# Designing a minibinder against a Lentzea anti-anti-sigma factor

The target is an anti-anti-sigma factor from Lentzea, or possibly one domain of it.

Target sequence: MRDGQSERLADCELTRADDRIAVTGEIDAANAGAIADRVCGALGGTVVVVDLRAVTFFSAAGVHVLRRIAAAARTSDTIVQVLCSSAVRHTARLCGVTELPGLVLDRSDRREPDPTGDREAPS

Starting binder: SEYEEILESVIEILEENGFDVTPYPFPFPSRKEAKERLKKLEKKEDPDIVAVGVNVQEEGKSLAYYARRRKAA

Co-folded model of the target and the binder:
């Protein structure tokens, strides 16, 4: 998988690099299936991190993505780390999916202070 | 369609997990507008609200669905 490869899936962009897949934008039913397909297809390779920190909208359809990734992780005998934005954490907590076997959501008492990228950068 | 199947599955899961899923009372002219309303609802309303999804109808209008956690009866 090439670094920086990106793909537009309706209202989000999915970027693949090394051991992670990052999603920027909006996750809803229009792209949930496609996102899950891409992530699950990559689990047989090197991907162990799904970065959703730049997801600004995460409908309950995103729960479908998390469940599919968890199932695929279990089948592949691996654990996938999911890094969450506040939008993702909100929905995951309310829908009771923060404890899916195969996923580690955020474990993010260890927040990466990526320098300024998420709060005060206007662009 | 896969889109509709995902939305229906999510609605069932939410209702089984203590949410009432409600369509917004009118359709929106576009998916973008429906999503913007859902974003506002989540941010400005009760922390127990979850945006569920947007279903696009044949005439191009968009139904927005949200869920609210049921209060203990």
């Amino acid at each position: 998988m090439r670094d920086g490869q990106s793909e537009r899936l309706a209202d989000c962009e999915l970027t693949r690099a090394d051991d992670r897949i990052a999603v920027t934008g909006e996750i809803d039913a229009a792209n949930a299936g496609a996102i899950a397909d891409r992530v699950c297809g990559a689990l047989g390779g090197t991907v162990v991190v799904v970065d959703l920190r730049a997801v600004t909208f995460f409908s309950a359809a995103g729960v479908h993505v998390l469940r599919r990734i968890a199932a695929a992780a279990r089948t592949s005998d691996t654990i996938v780390q999911v890094l969450c934005s506040s939008a993702v954490r909100h929905t995951a907590r309310l829908c009771g999916v923060t404890e899916l076997p195969g996923l580690v959501l955020d474990r993010s008492d260890r927040r990466e202070p990526d320098p300024t990228g998420d709060r005060e950068a206007p662009s | 369609s896969e889109y509709e199947e995902i939305l229906e599955s999510v609605i069932e899961i939410l209702e089984e997990n203590g949410f009432d899923v409600t369509p917004y009372p009118f359709p929106f002219p576009s998916r973008k507008e429906a999503k913007e309303r859902l974003k506002k609802l989540e941010k400005k309303e009760d922390p127990d609200i979850v945006a569920v999804g947007v279903n696009v109808q044949e005439e191009g209008k968009s139904l927005a669905y949200y869920a609210r956690r049921r209060k203990a009866a």

Every structure and outcome here is a computer prediction, not a measurement.

## 1. E36A

What happens when Glu36, in the binder's second helix, becomes alanine? Predicted binding is about the same, so the starting design stays. Glu36 lies near the target's Glu26, a like charge, while Ala36 has no steady contact. That repulsion apparently costs little.

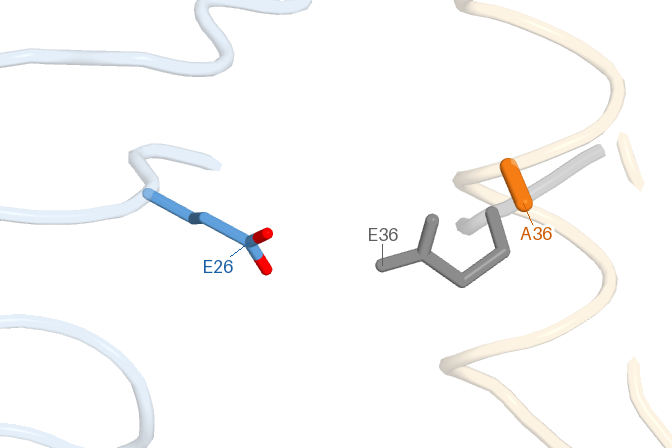
E36A near the target's Glu26, with the old side chain in gray, the new one in orange and target residues in blue. Here and below, any dashes link polar atoms that lie close in one sampled model; the text counts only contacts that most of the models share.

## 2. V56P

How does the binder respond to proline at position 56, in its second strand? It performs about equally in silico, and the replacement is not kept. Neither valine nor proline has steady contact with the target. The binder's Leu14 gains a contact with the target's Cys95, to no evident benefit.

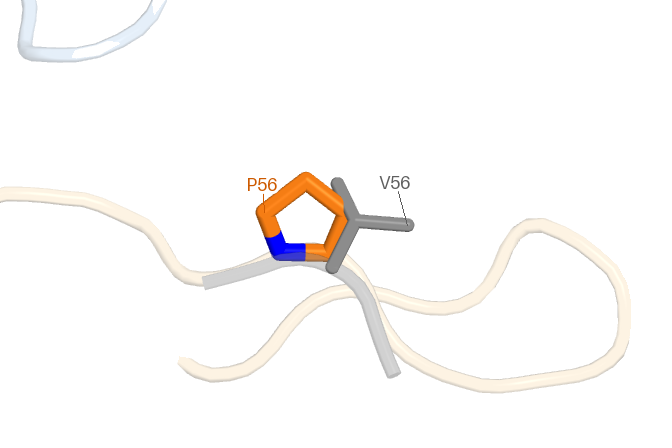
V56P, with no target residue near enough to draw.

## 3. G53D/Q57L

What about aspartate at 53 and leucine at 57, both in that strand? The pair is predicted to bind far more weakly and is dropped. Beforehand, Gly53 only grazes the target's Ser59, and Gln57 has no steady partner. The variant cannot be placed reliably on the target, and neither replacement can be singled out.

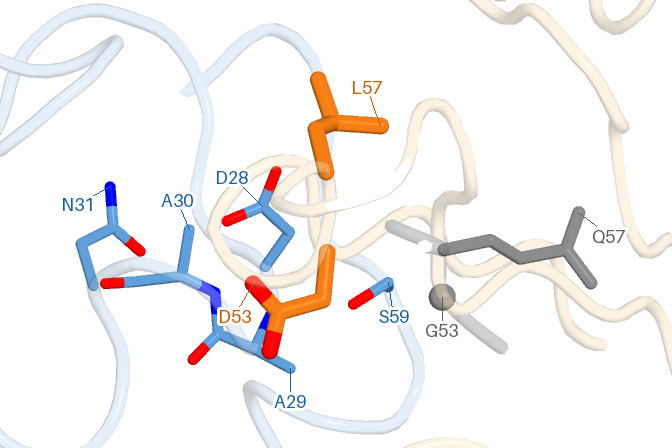
G53D/Q57L laid onto the earlier pose, with the target's Asp28, Ala29, Ala30, Asn31 and Ser59.

## 4. E2R/Y3H

What do arginine and histidine do at the start of the first helix? The variant outperforms the starting design in silico and becomes the best design so far.

Glu2 sits near the target's Asp37, negative against negative. Arg2 forms a salt bridge with it and rests against the target's Gly33, though it also approaches the target's positive Arg68. His3 keeps tyrosine's contact with the target's Ala29 but loses Ala30. Turning repulsion into attraction is a plausible explanation, but the replacements are not tested separately.

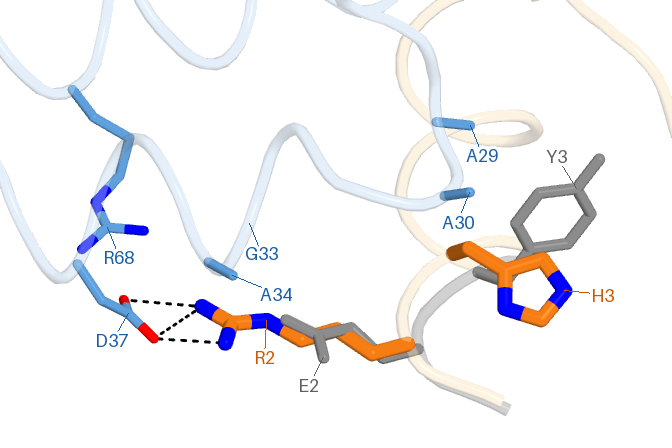
E2R/Y3H, with the old binder laid onto the new pose, near the target's Ala29, Gly33, Asp37 and Arg68.

## 5. A51N

How does asparagine fare in place of the second strand's Ala51? It is predicted to destabilize the complex, so alanine stays. Both residues touch the target's Phe57 and share a backbone hydrogen bond with its Ala60. Asn51 also meets the target's Ser59, while the binder's Ile6 trades the target's His64 for Ala29. A larger, polar side chain may fit poorly here.

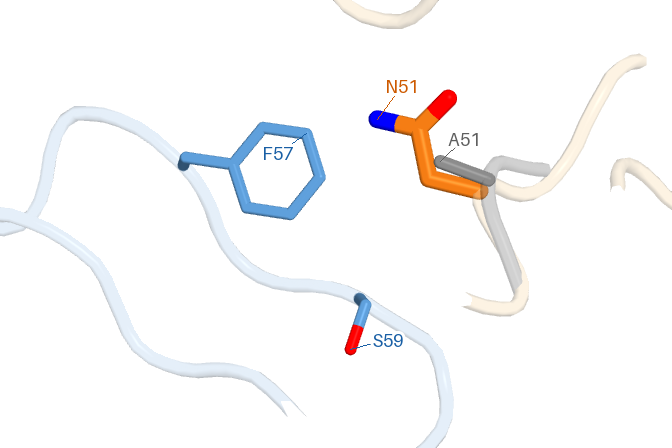
A51N beside the target's Phe57 and Ser59.

## 6. K39F

What follows when the second helix's Lys39 becomes phenylalanine? The variant is predicted to bind more weakly and is set aside. Lys39 forms a salt bridge with the target's Glu26 and lies against its Phe57. Phe39 cannot pair with the acid and only brushes the target's Thr56 and Phe57, so the ring seems to replace neither role.

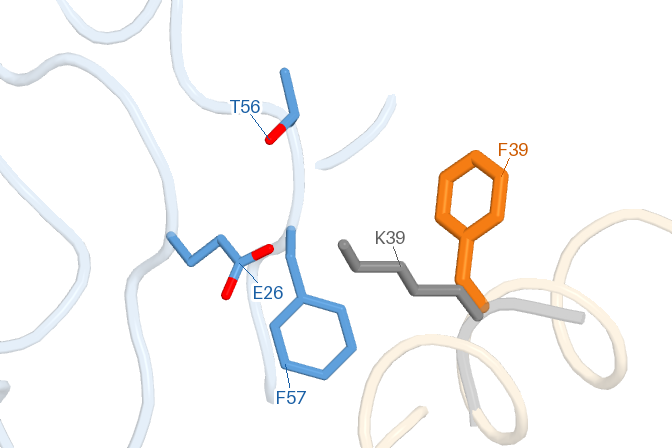
K39F with the target's Glu26, Thr56 and Phe57.

## 7. R2F/V52A

What if phenylalanine takes position 2 and alanine position 52? The pair underperforms badly in silico and is discarded. No dependable arrangement of the complex emerges. Phenylalanine cannot make Arg2's salt bridge with the target's Asp37. Val52 bonds to the target's Ser59 through its backbone, which alanine could also do, although valine generally suits a strand better. Either replacement, or both, could be responsible.

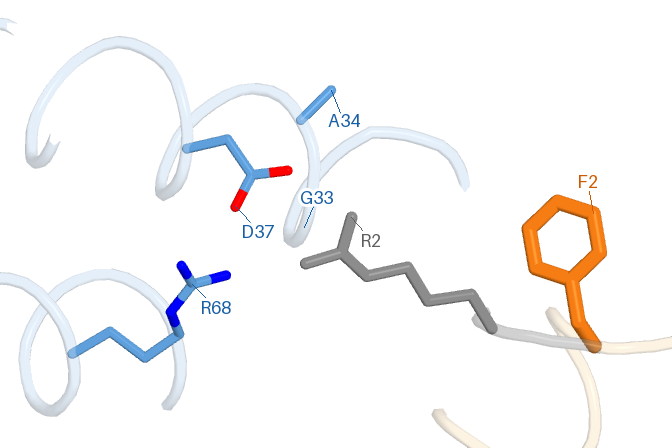
R2F near the target's Gly33, Ala34, Asp37 and Arg68.

## 8. A51D

How does aspartate do at position 51? It is predicted to bind much more weakly, and alanine remains. Like asparagine, Asp51 touches the target's Phe57 and Ser59 and keeps the backbone bond to Ala60, so these contacts do not explain the drop. Partly burying a charge, which means stripping away its water, may add to the cost of extra size.

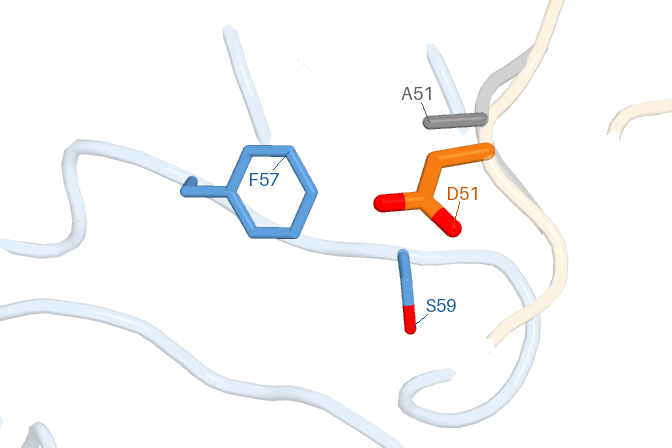
A51D beside the target's Phe57 and Ser59.

## 9. K35Y

What does tyrosine do in place of Lys35, in the second helix? It is predicted to destabilize the complex and is not retained. Lys35 forms salt bridges with the target's Asp11, Glu26 and Asp28 and touches its Phe57. Tyr35 touches all four and hydrogen-bonds to Asp28, but is uncharged. The binder's Arg31 also loses its salt bridge to Asp28. This acidic cluster appears to favor positive charge over aromatic packing.

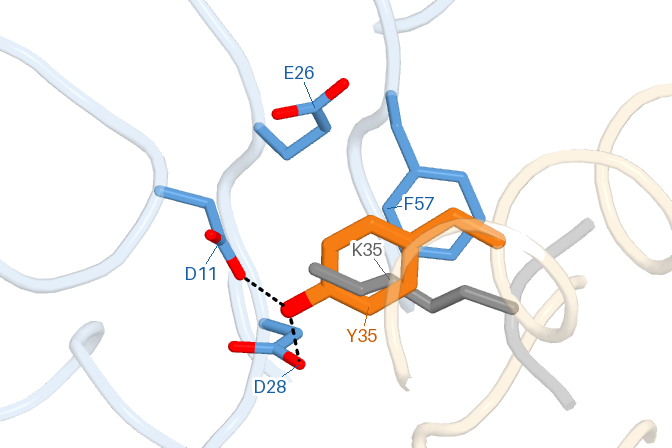
K35Y among the target's Asp11, Glu26, Asp28 and Phe57.

## 10. L7K/E45P

What comes of lysine at 7, in the first helix, and proline at 45, in the second? Predicted binding is far weaker, so neither is kept. Leu7 only skims the target's Ala29, whereas Lys7 lies against its His64. Pro45 loses glutamate's faint contact with the target's Pro122. The binder shifts, and its Arg2 leaves the target's Gly33 and Asp37. Lysine removes a hydrophobic side chain and proline can disrupt a helix, so either could contribute.

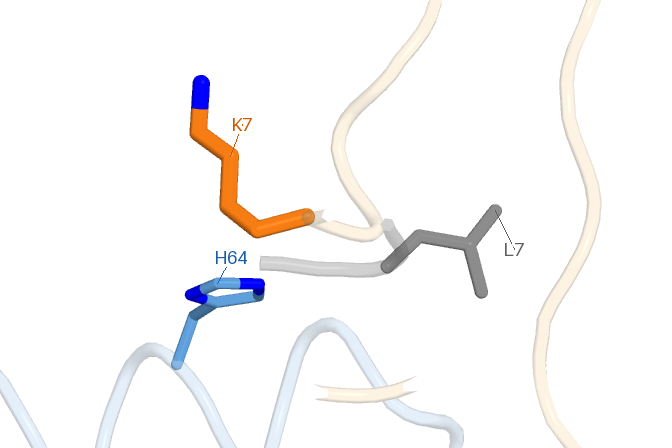
L7K near the target's His64, with the old binder laid onto the new pose.

## 11. F19I/R68F

How do isoleucine at 19, in the first strand, and phenylalanine at 68, in the third, perform together? They underperform in silico and are dropped. Phe19 rests on the target's Leu94, while Ile19 meets Cys95 instead. The binder's position 68 has no steady contact either way. The binder moves: its Ser9 gains a hydrogen bond to the target's His64, but its Ile49 loses one to His90 and its Ala51 leaves Phe57. Those losses may matter, though neither replacement is isolated.

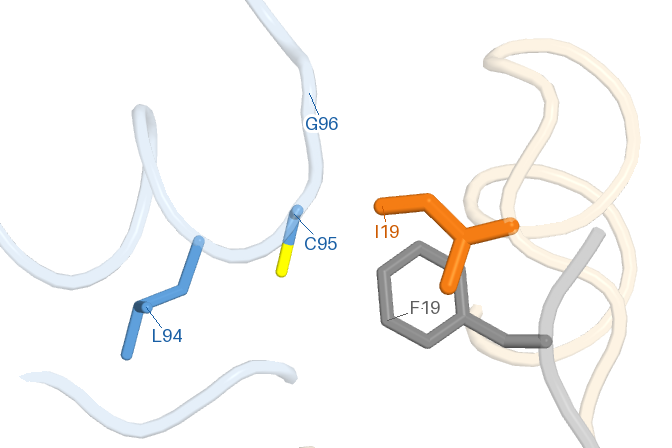
F19I near the target's Leu94, Cys95 and Gly96, with the old binder laid onto the new pose.

## 12. K39Y

What about tyrosine at position 39? The variant is predicted to bind more weakly, so lysine stays. Like phenylalanine, Tyr39 gives up the salt bridge to the target's Glu26 and makes only glancing contact with Thr56 and Phe57. The binder's Arg31 also parts from the target's Asp28. A hydroxyl seems no substitute for the charge.

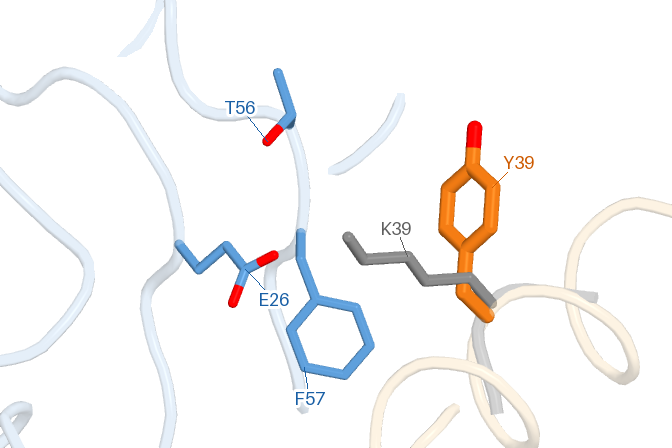
K39Y with the target's Glu26, Thr56 and Phe57.

## 13. E42K

What does reversing the charge of the second helix's Glu42 do? It is predicted to destabilize the complex and is not adopted. Glu42 lies against the target's His90, while Lys42 touches the target's Phe57 and hydrogen-bonds to its Thr91. The binder's Val52 also gains a backbone bond with the target's Ala61. Leaving His90 may be costly, but the contacts give no clear explanation.

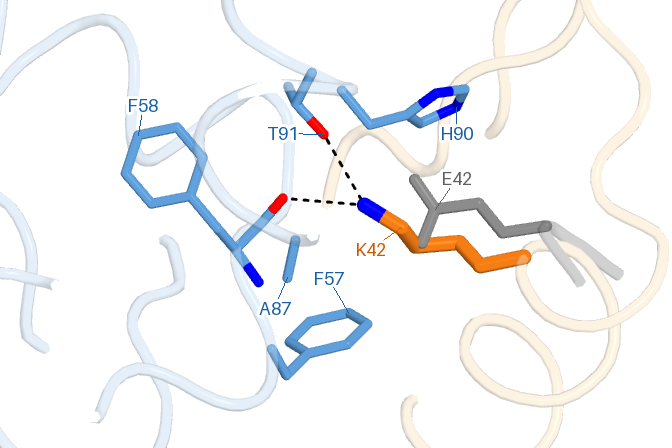
E42K near the target's Phe57, His90 and Thr91, with the old binder laid onto the new pose.

## 14. K39E/E45L

How does the second helix take glutamate at 39 and leucine at 45? The pair underperforms in silico, leaving the best design so far unchanged. Glu39 still touches the target's Phe57, but now repels its Glu26. Leu45 loses the faint contact with the target's Pro122, and the binder's Arg31 loses the target's Asp28. The result fits a need for positive charge at 39, although E45L may contribute.

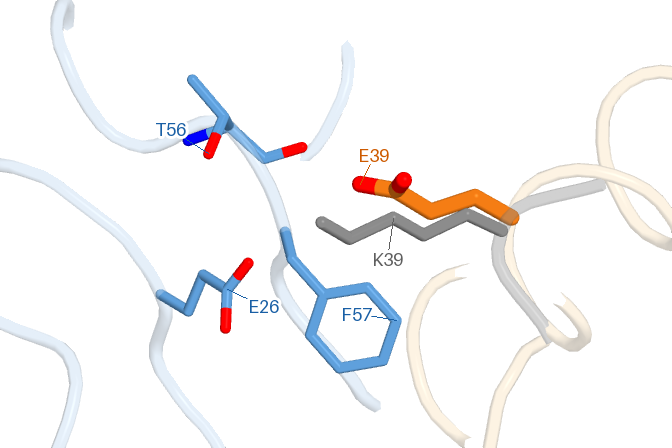
K39E with the target's Glu26, Thr56 and Phe57.

## 15. D48V

What happens with valine at position 48, in the loop before the second strand? The variant is predicted to bind more weakly and is set aside. Asp48 grazes the target's Leu94, and Val48 grazes both that residue and His90. The binder shifts, and its Ile49, Ala51 and Val52 lose their backbone hydrogen bonds to the target's His90, Ala60 and Ser59, respectively. Aspartate may help shape the loop that positions this strand.

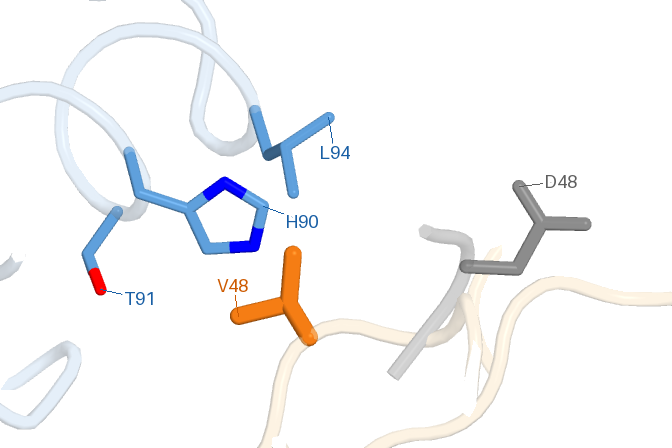
D48V near the target's His90, Thr91 and Leu94, with the old binder laid onto the new pose.

## 16. R37Y

What does tyrosine do in place of Arg37, in the second helix? It is predicted to stabilize the complex, making this the best design so far. Neither side chain has steady contact with the target, so the effect is probably indirect. The binder's Ile13, Lys39 and Glu42 gain packing against the target's Arg67, Glu26 and Phe57, respectively, while its Arg69 loses a hydrogen bond to the target's Leu94 backbone.

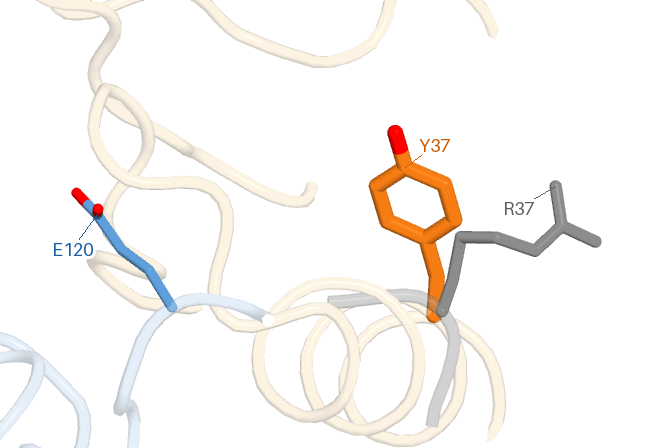
R37Y with the target's Glu120.

## 17. A51N

How does asparagine at 51 fare with Tyr37 present? It underperforms by a wide margin in silico, and alanine stays. Asn51 again adds the target's Ser59 to alanine's contacts with Phe57 and Ala60, but the binder's Glu42 loses its hold on the target's Phe57 and Phe58. All three steps at this position suggest that a larger, polar side chain is unwelcome.

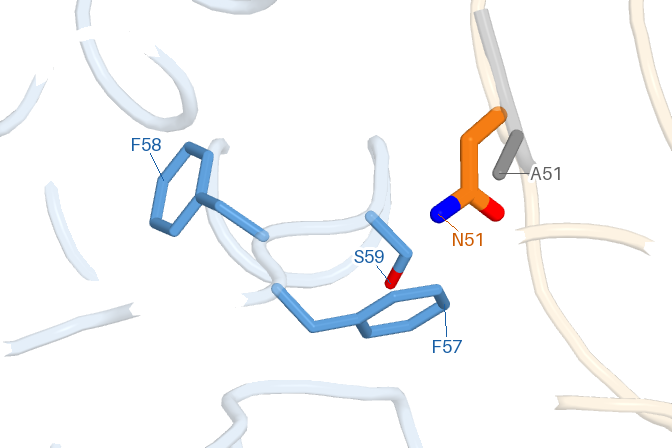
A51N beside the target's Phe57, Phe58 and Ser59.

## 18. G53D

What does aspartate at 53 do without Q57L? The variant is predicted to bind more tightly and is kept. Gly53 has no steady contact here, and Asp53 just reaches the target's Ala29. The binder's Val10, Ile13 and Leu14 gain contacts with the target's Ala61, Cys95 and Ala60, respectively, while its second helix loses some packing. Better seating of the first helix may explain the gain. The result casts suspicion on Q57L in step 3, although the rest of the binder also differs.

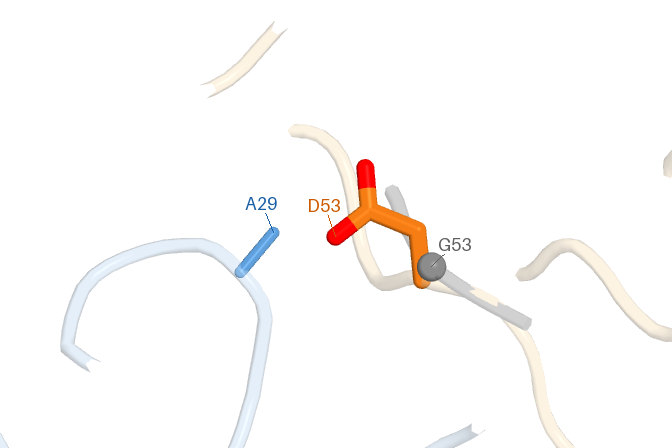
G53D near the target's Ala29.

## The resulting design

The best design overall carries E2R/Y3H/R37Y/G53D. It is predicted to bind far more tightly than the starting design, and its interface is modelled with confidence.

Final binder: SRHEEILESVIEILEENGFDVTPYPFPFPSRKEAKEYLKKLEKKEDPDIVAVDVNVQEEGKSLAYYARRRKAA

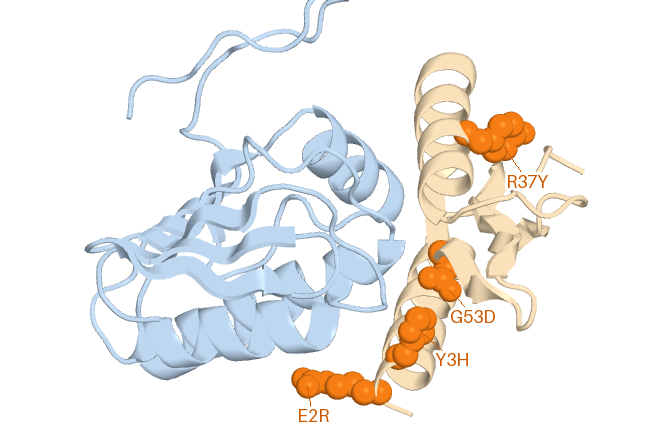
The final complex, with the target in pale blue, the binder in pale orange and the side chains that differ from the start as orange spheres.

## What this target wants from a binder

The predictions favor positive charge opposite the target's acids. The binder's Lys35 meets the target's Asp11, Glu26 and Asp28, and its Lys39 pairs with Glu26. Both also lie against the target's Phe57. Arginine at binder position 2, introduced together with His3, pairs with the target's Asp37.

They also favor a close-fitting second strand, with a small Ala51 and backbone hydrogen bonds from binder positions 49, 51 and 52 to the target's His90, Ala60 and Ser59. The binder's Glu42 and Asp48 are preferred to the alternatives tried, and its Tyr37 and Asp53 seem to help indirectly.

Hydrophobic side chains complete the modelled interface. The binder's Ile6, Leu7, Val10, Ile13 and Leu14 cover the target's Ala29, Ala60, Ala61, His64 and Cys95, and its Phe19 rests on Leu94, though none is tested alone.

In the binder, the predictions argue against tyrosine at 35, aromatic rings and probably acids at 39, asparagine or aspartate at 51, lysine at 42 and valine at 48.